# Designing an antibody against acylphosphatase

The target is acylphosphatase from Sediminispirochaeta, a small enzyme that hydrolyses acyl phosphates. The site spans several strands, the side of a helix and neighbouring loops.

Target sequence: MNLAAYRITVSGRVQGVGFRYSAKLAADRARINGWVRNEYDGSVLLYAEGSLKACQTFIAWCRKGPSMARIDTVRVKEVSPEGIRGFSVRY

The binder is an antibody Fv with heavy and light chains, starting as: VH: EVQLQQSGTVLARPGASVKMSCKASGYTFNYLGIHWVKQRPGQGLEWIGTIEALLGSESYNQKFKGKAKLTAVTSASTAYMEVSSLTNEDSAVYYCTRRLYSDGKVKQYWGQGTSVTVSS VL: DVLMTQTPLSLPVSLGDQASISCRSSQSLYDSYTPSELEWYLQKPGQSPKLLIYKVKNRASGVPDRFSGSGSGTDFTLKISRVEAEDLGVYYCFQYDDDYTFGGGTKLEIK

The predicted pose of the binder on its target:
């Protein structure tokens, strides 16, 4: 089985808008394992692993975000998978 | 078995351009990103950029923006890099590389390198 | 840009010695809940680089357990518990938490 993995950095008005909880719902729907957290610089950092198609679906969601977010940039960086299970919100 | 096969040695004049290729073989690897790395003779490694064609994603080292252009033809499992306005500083070996996660471990695959020599 | 500084530039050893190579980043890399994207490579003369360690401490496929990585923040270390002849060559650290940057290299060579 081949996993793909990505670190995703979302910038804009993305904290305090329900981004992390919406990301968990989107990840569960797309069959993505990983996590999401807020960063001190105001961005949201995500780790996503799964099939390439699942990752593409999830990244597309990150470019839109929840309705209250303003997404300015989404930086996507391929990384090595960790083989983790589940998608968690981190603080 | 995964292999990355790069195009052959290039001898070029200053001011010219070179386009080199990196062909992936292996059933499951055609859609993952390809990274490009430069190594001048006797020097260290320098990351040039990456292309992930199916994500529409290209990323470049700032030093190589405008100098290197990454493209891919997914139906041919081939990534390309074009280096333009060649100078002596562009004489190097250029590697393509990608990695896969299988059986709980990462395995990284490197091309054999394309040697480019720029001389007047 | 994140600069990666390796020390030493050259590390002469006898076979069987322990070797330790340091890599320092100009800014802190991620570490709290997930390992930083910090890797170690070995390149032998005339060969492509070979991945040894990814995410600070994980050995890549086929890498013997005498290689270990550690560190966090700005300071990272590769250790070789008993140097063998096939371990000689140039070692590079590489980070991609932010941009993509190789260290300058450390040559592991016989005294």
């Amino acid at each position: 089985m081949n996993l793909a993995a990505y670190r995703i950095t979302v910038s804009g008005r993305v904290q305090g808008v329900g981004f992390r909880y919406s990301a968990k719902l989107a990840a569960d729907r797309a069959r993505i394992n990983g996590w999401v957290r807020n960063e001190y610089d105001g961005s949201v950092l995500l780790y996503a692993e799964g099939s390439l198609k699942a990752c593409q679906t999830f990244i597309a969601w990150c470019r839109k975000g929840p309705s209250m977010a303003r997404i300015d940039t989404v930086r996507v960086k391929e990384v090595s998978p960790e083989g983790i299970r589940g998608f968690s919100v981190r603080y | 078995e995964v292999q990355l096969q790069q195009s052959g040695t290039v001898l070029a004049r200053p001011g010219a351009s070179v386009k080199m290729s990196c062909k992936a073989s292996g059933y499951t690897f055609n859609y993952l990103g390809i990274h490009w790395v430069k190594q001048r003779p006797g020097q260290g490694l320098e990351w040039i950029g990456t292309i992930e064609a199916l994500l529409g994603s290209e990323s470049y080292n700032q030093k190589f923006k405008g100098k290197a252009k990454l493209t891919a033809v997914t139906s041919a499992s081939t990534a390309y890099m074009e280096v333009s306005s060649l100078t002596n500083e562009d004489s190097a070996v250029y590697y393509c590389t990608r990695r896969l996660y299988s059986d709980g471990k990462v395995k990284q695959y490197w091309g054999q390198g394309t040697s480019v020599t720029v001389s007047s | 840009d994140v600069l990666m500084t390796q020390t030493p530039l050259s590390l002469p050893v006898s076979l069987g010695d322990q070797a330790s190579i340091s890599c320092r980043s100009s800014q802190s890399l991620y570490d709290s809940y997930t390992p930083s994207e910090l890797e170690w490579y070995l390149q032998k003369p005339g060969q492509s680089p070979k991945l040894l360690i990814y995410k600070v401490k994980n050995r890549a496929s086929g890498v013997p357990d005498r290689f270990s990585g550690s560190g966090s923040g700005t300071d990272f270390t590769l250790k070789i518990s008993r140097v063998e002849a096939e371990d000689l060559g140039v070692y590079y650290c590489f980070q991609y938490d932010d941009d993509y940057t190789f260290g300058g290299g450390t040559k592991l060579e016989i005294k």

Numbering is sequential along each chain rather than by an antibody scheme. All structures and binding effects here are computed, not measured. Each round mutates the current lead, initially the starting design.

## CDR-L2 and CDR-H1

Is light K55S an upgrade?

Prediction: No, a downgrade. Light Lys55 rests against target Ser80 and Glu82, forming a salt bridge with the latter. Short, neutral serine only grazes Ser80. The lost reach and charge probably outweigh the new polar contacts that appear elsewhere.

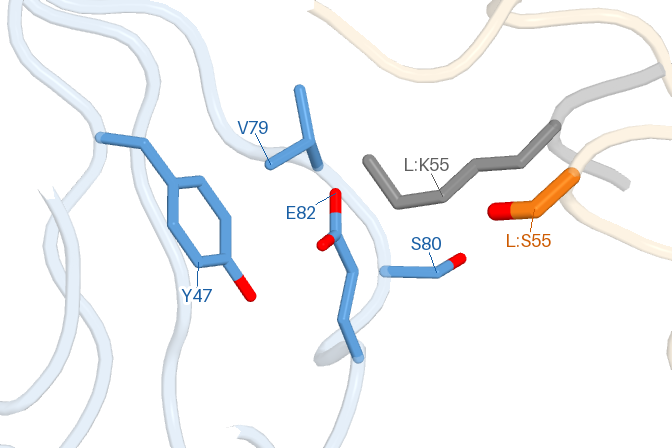
Light K55S, with the old side chain gray, the new one orange, and target Tyr47, Val79, Ser80 and Glu82 blue. Dashes in these pictures mark polar contacts in a single prediction; the description keeps to bonds found in a majority of the models.

What is the expected binding outcome of heavy Y31S?

Prediction: Probably unchanged binding. Heavy Tyr31 lies against Leu52 on the target helix, which serine hardly reaches. That contact seems to contribute little, but with nothing gained, tyrosine stays.

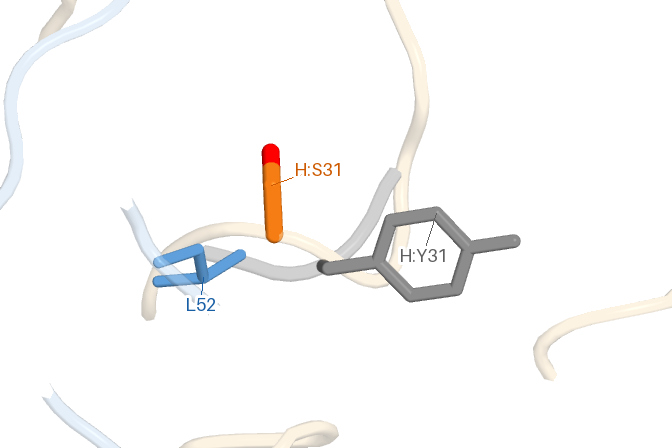
Heavy Y31S beside target Leu52.

How does heavy G33A affect recognition of the target?

Prediction: Recognition suffers. Glycine and alanine both just brush target Glu78, so the contacts do not explain the decline. Even an added methyl group may disturb a loop shaped around glycine.

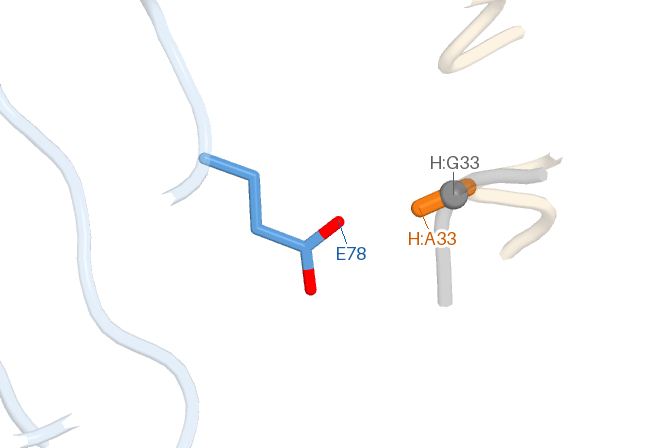
Heavy G33A near target Glu78.

## Around target Ser80 and Arg7

Would you expect heavy T28I together with light Y54H to destabilise the complex?

Prediction: Yes, it is likely destabilised severely. Heavy Thr28 has no lasting target contact, while light Tyr54, a framework residue, leans on target Ser80. The mutant cannot be placed reliably on the target. Changing the contacting ring is a plausible cause, but neither mutation is tested alone.

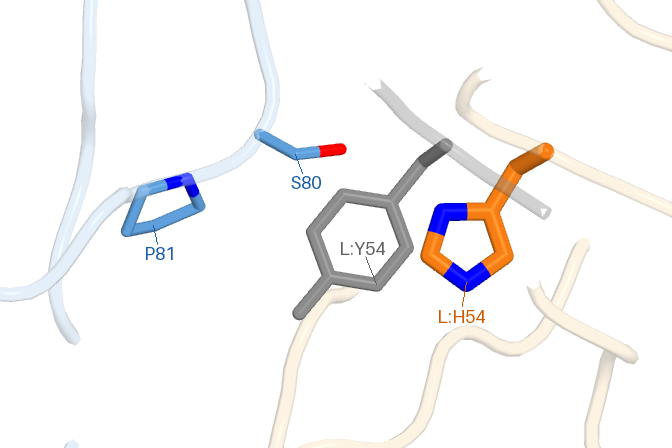
Light Y54H with target Ser80 and Pro81.

How does light E39Y look for binding?

Prediction: Poor; binding deteriorates. Light Glu39 in CDR-L1 only skims target Ser80, whereas tyrosine hydrogen-bonds to it. However, light Tyr96 loses its packing against target Val79, and light Asp98 its backbone hydrogen bond to target Lys77, although light Asp97 gains one. Accommodating the ring may unsettle CDR-L3.

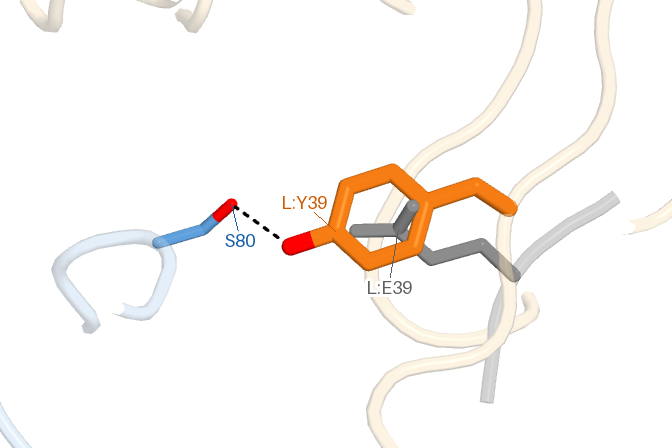
Light E39Y beside target Ser80.

Is heavy V106I an upgrade?

Prediction: No, a downgrade. Valine at this CDR-H3 position grazes target Ser80. The larger isoleucine also grazes Pro81 but settles firmly against neither. These faint contacts offer no clear reason for the loss.

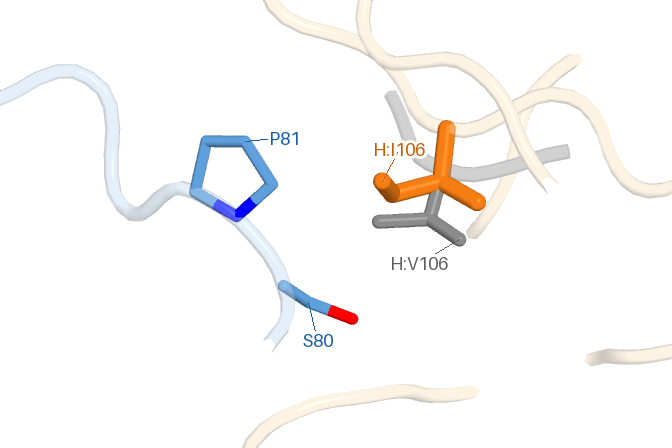
Heavy V106I near target Ser80 and Pro81.

What is the expected binding outcome of light D97I?

Prediction: Probably diminished binding. Light Asp97 in CDR-L3 forms a salt bridge with Arg7 on a target strand. Isoleucine cannot pair with that charge, a likely cause, though the mutant's modelled position is too uncertain to show new contacts.

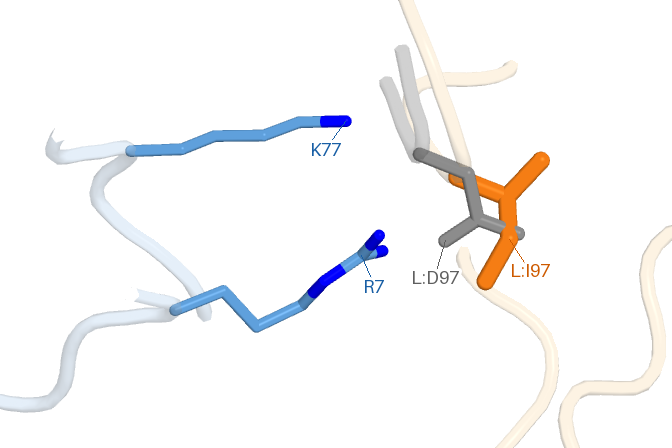
Light D97I with target Arg7 and Lys77.

What does light E37W do to recognition of the target?

Prediction: Recognition suffers greatly. Light Glu37 sits against target Val79, and with tryptophan no dependable binding arrangement emerges. The bulky ring may not fit, and losing a negative charge near target Arg7 may add to the cost.

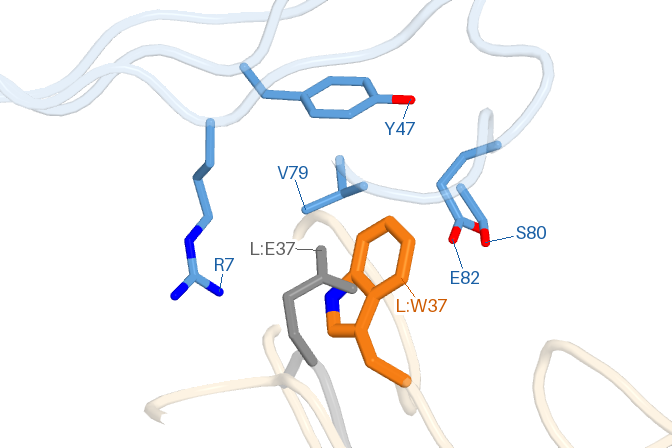
Light E37W among target Arg7, Tyr47, Val79, Ser80 and Glu82.

## The middle of CDR-L1

Would you expect light S32P to destabilise the complex?

Prediction: No, the complex is likely stabilised. Neither residue makes steady contact with the target. Elsewhere, heavy Leu55 gains a backbone hydrogen bond to target Arg63, and light Lys55 stops packing against target Glu82. Proline restricts the backbone, so it may help by holding the loop in a useful shape. The S32P variant replaces the starting design as the current lead.

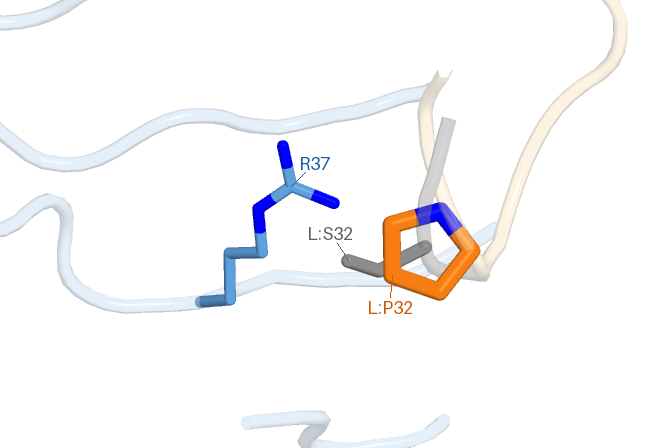
Light S32P, with target Arg37 in view.

How does light Y33D look for binding?

Prediction: Very promising: binding improves greatly. In the current lead, light Tyr33 lies against target Arg37 and Arg90 and hydrogen-bonds to the backbone of target Tyr91. Aspartate instead forms salt bridges with these arginines and nestles against target Trp35 and Arg37. A compact negative side chain appears to suit this positive patch better than a ring.

Nearby, light Thr34 and Pro35 gain contacts with target Arg7, while heavy Arg99 loses its hydrogen bond to target Ser80. Y33D joins S32P in the current lead.

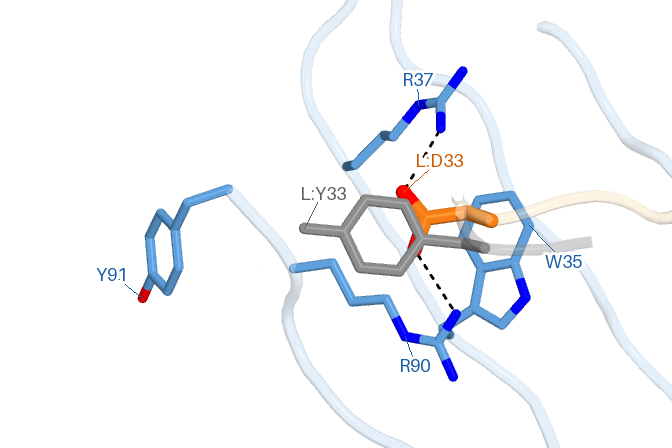
Light Y33D with target Trp35, Arg37, Arg90 and Tyr91.

Is light T34S an upgrade?

Prediction: No, more of a sidegrade. Light Thr34 presses against target Arg7 and Trp35, whereas serine, lacking the methyl group, only brushes Trp35 and Glu82. Backbone hydrogen bonds to target Arg7 and Lys77 also disappear, but new contacts from light Asp33 and Lys55 may compensate. Threonine stays.

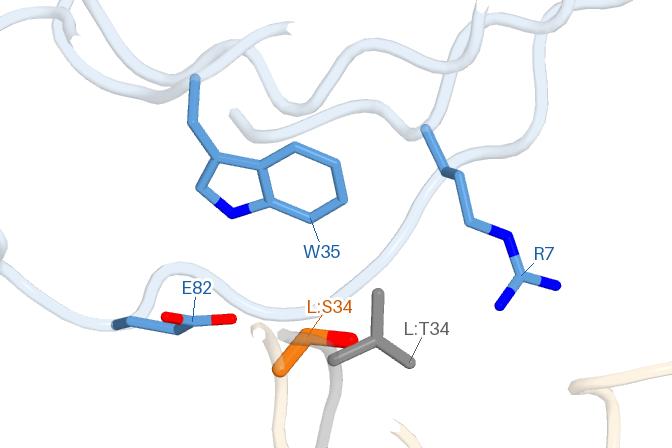
Light T34S near target Arg7, Trp35 and Glu82.

## Across the target's strands and helix

What is the expected binding outcome of light Y96S?

Prediction: Probably diminished binding. Both residues make a backbone hydrogen bond to target Lys77, but only tyrosine also packs against it. Light Asp98 loses its backbone bond to that lysine too. The ring probably supports CDR-L3 against this strand.

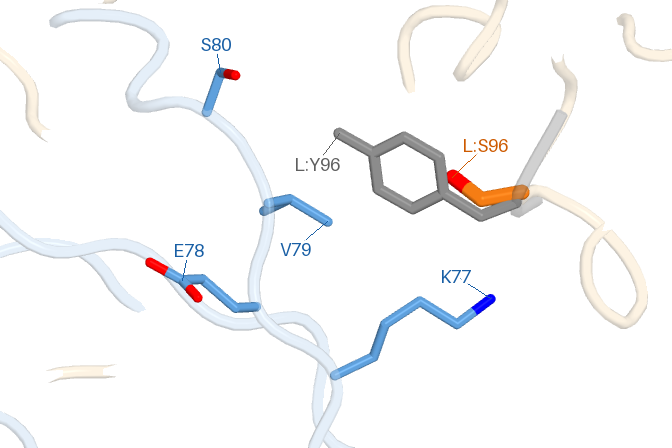
Light Y96S alongside target Lys77, Glu78, Val79 and Ser80.

How do heavy L54F and light D98F together affect recognition?

Prediction: Recognition improves. Heavy Phe54 in CDR-H2 keeps leucine's packing and backbone hydrogen bond with target Gln56 and also reaches target Leu52. Light Phe98 retains aspartate's backbone bond to target Lys77. Broader hydrophobic coverage of the helix could explain the gain, but this round cannot separate the mutations. Both enter the current lead.

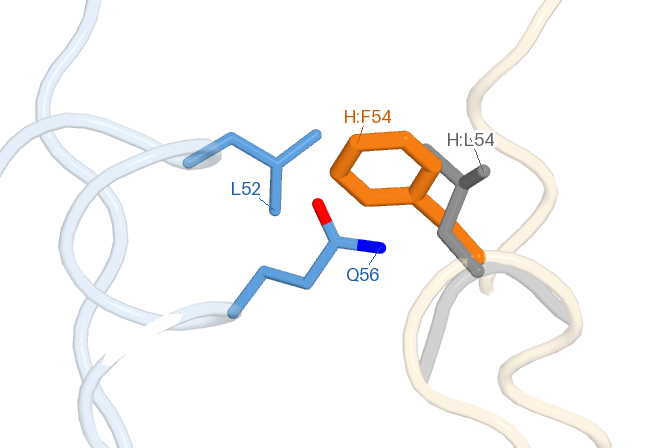
Heavy L54F with target Leu52 and Gln56.

Would you expect light D31R to destabilise the complex?

Prediction: Yes, the complex is likely destabilised. Light Asp31 forms a salt bridge with target Arg37, whereas arginine puts positive charge beside target Arg7 and Arg37. Light Asp33 also loses its bridge to Arg37. Repulsion is the likely cause, consistent with the Y33D round.

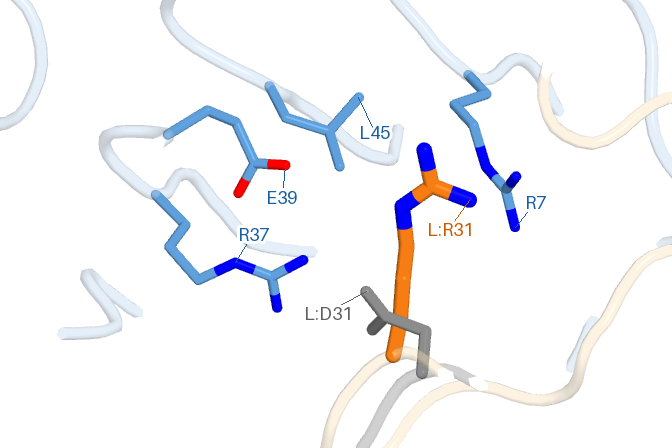
Light D31R among target Arg7, Arg37, Glu39 and Leu45.

How does heavy R99K look for binding?

Prediction: Unremarkable, with binding about the same. Heavy Arg99 has no persistent target contact in the current lead, and lysine makes none either. The swap also preserves charge, so the interface probably notices little. Arginine stays.

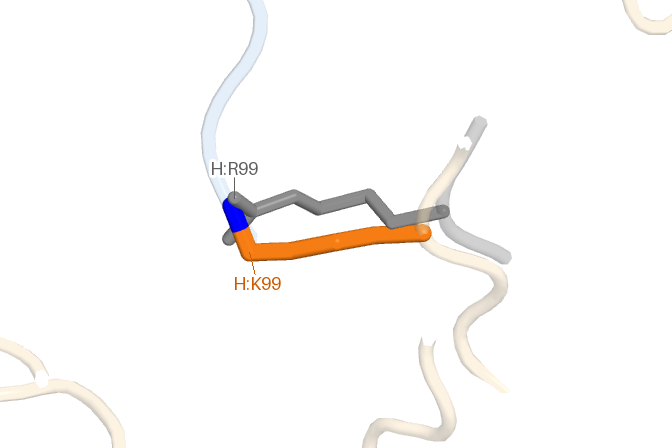
Heavy R99K, with no target residue close enough to draw.

Is heavy L55Y together with heavy Y101N an upgrade?

Prediction: No, a downgrade. Heavy Leu55 fits against target Tyr6, Gln56 and Ile59. Tyrosine keeps these contacts, reaches target Val76 and hydrogen-bonds to Tyr6. Heavy Asn101 still rests on target Pro81, as Tyr101 does. However, heavy Phe54 loses its packing against target Leu52 and its backbone bond to Gln56. The new ring may displace its neighbour, although either mutation could be responsible.

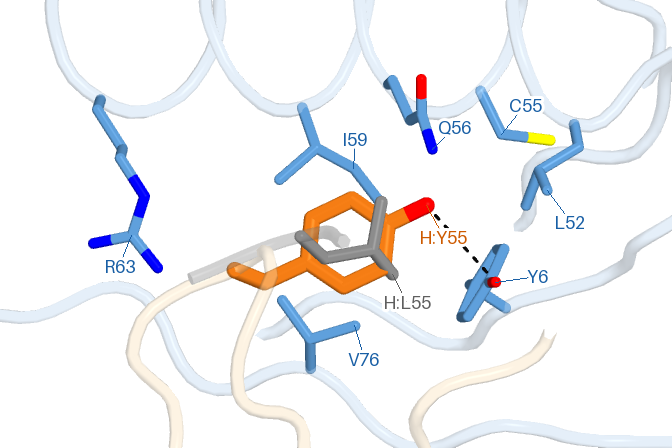
Heavy L55Y with target residues including Tyr6, Leu52, Gln56, Ile59 and Val76.

## The whole interface

The best design carries light S32P, Y33D and D98F with heavy L54F. It is predicted to bind far better than the starting design, and its interface is modelled with confidence.

Final sequences: VH: EVQLQQSGTVLARPGASVKMSCKASGYTFNYLGIHWVKQRPGQGLEWIGTIEAFLGSESYNQKFKGKAKLTAVTSASTAYMEVSSLTNEDSAVYYCTRRLYSDGKVKQYWGQGTSVTVSS VL: DVLMTQTPLSLPVSLGDQASISCRSSQSLYDPDTPSELEWYLQKPGQSPKLLIYKVKNRASGVPDRFSGSGSGTDFTLKISRVEAEDLGVYYCFQYDFDYTFGGGTKLEIK

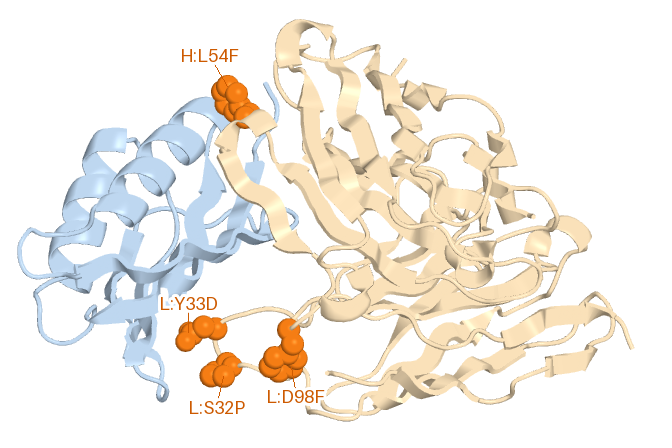
The final complex, with the target pale blue, the binder pale orange and the changed side chains as orange spheres.

The predictions favour negative charge facing target Arg7, Arg37 and Arg90, supplied by light Asp31, Asp33, Glu37 and Asp97, with proline at light 32 possibly steadying CDR-L1. They favour an aromatic ring at light 96 against target Lys77, alongside backbone hydrogen bonds from CDR-L3. On the target helix, hydrophobic heavy Phe54 and Leu55 provide the packing, though the evidence there comes from paired mutations. Near target Ser80, the preference is for a long lysine at light 55 and, less certainly, tyrosine at light 54.

Heavy 31 and light 34 tolerate serine, and heavy 99 tolerates lysine. The predictions argue against positive charge beside the target's arginines, removing the acids that pair with them, and adding bulk at light 37 and 39 or heavy 33 and 106.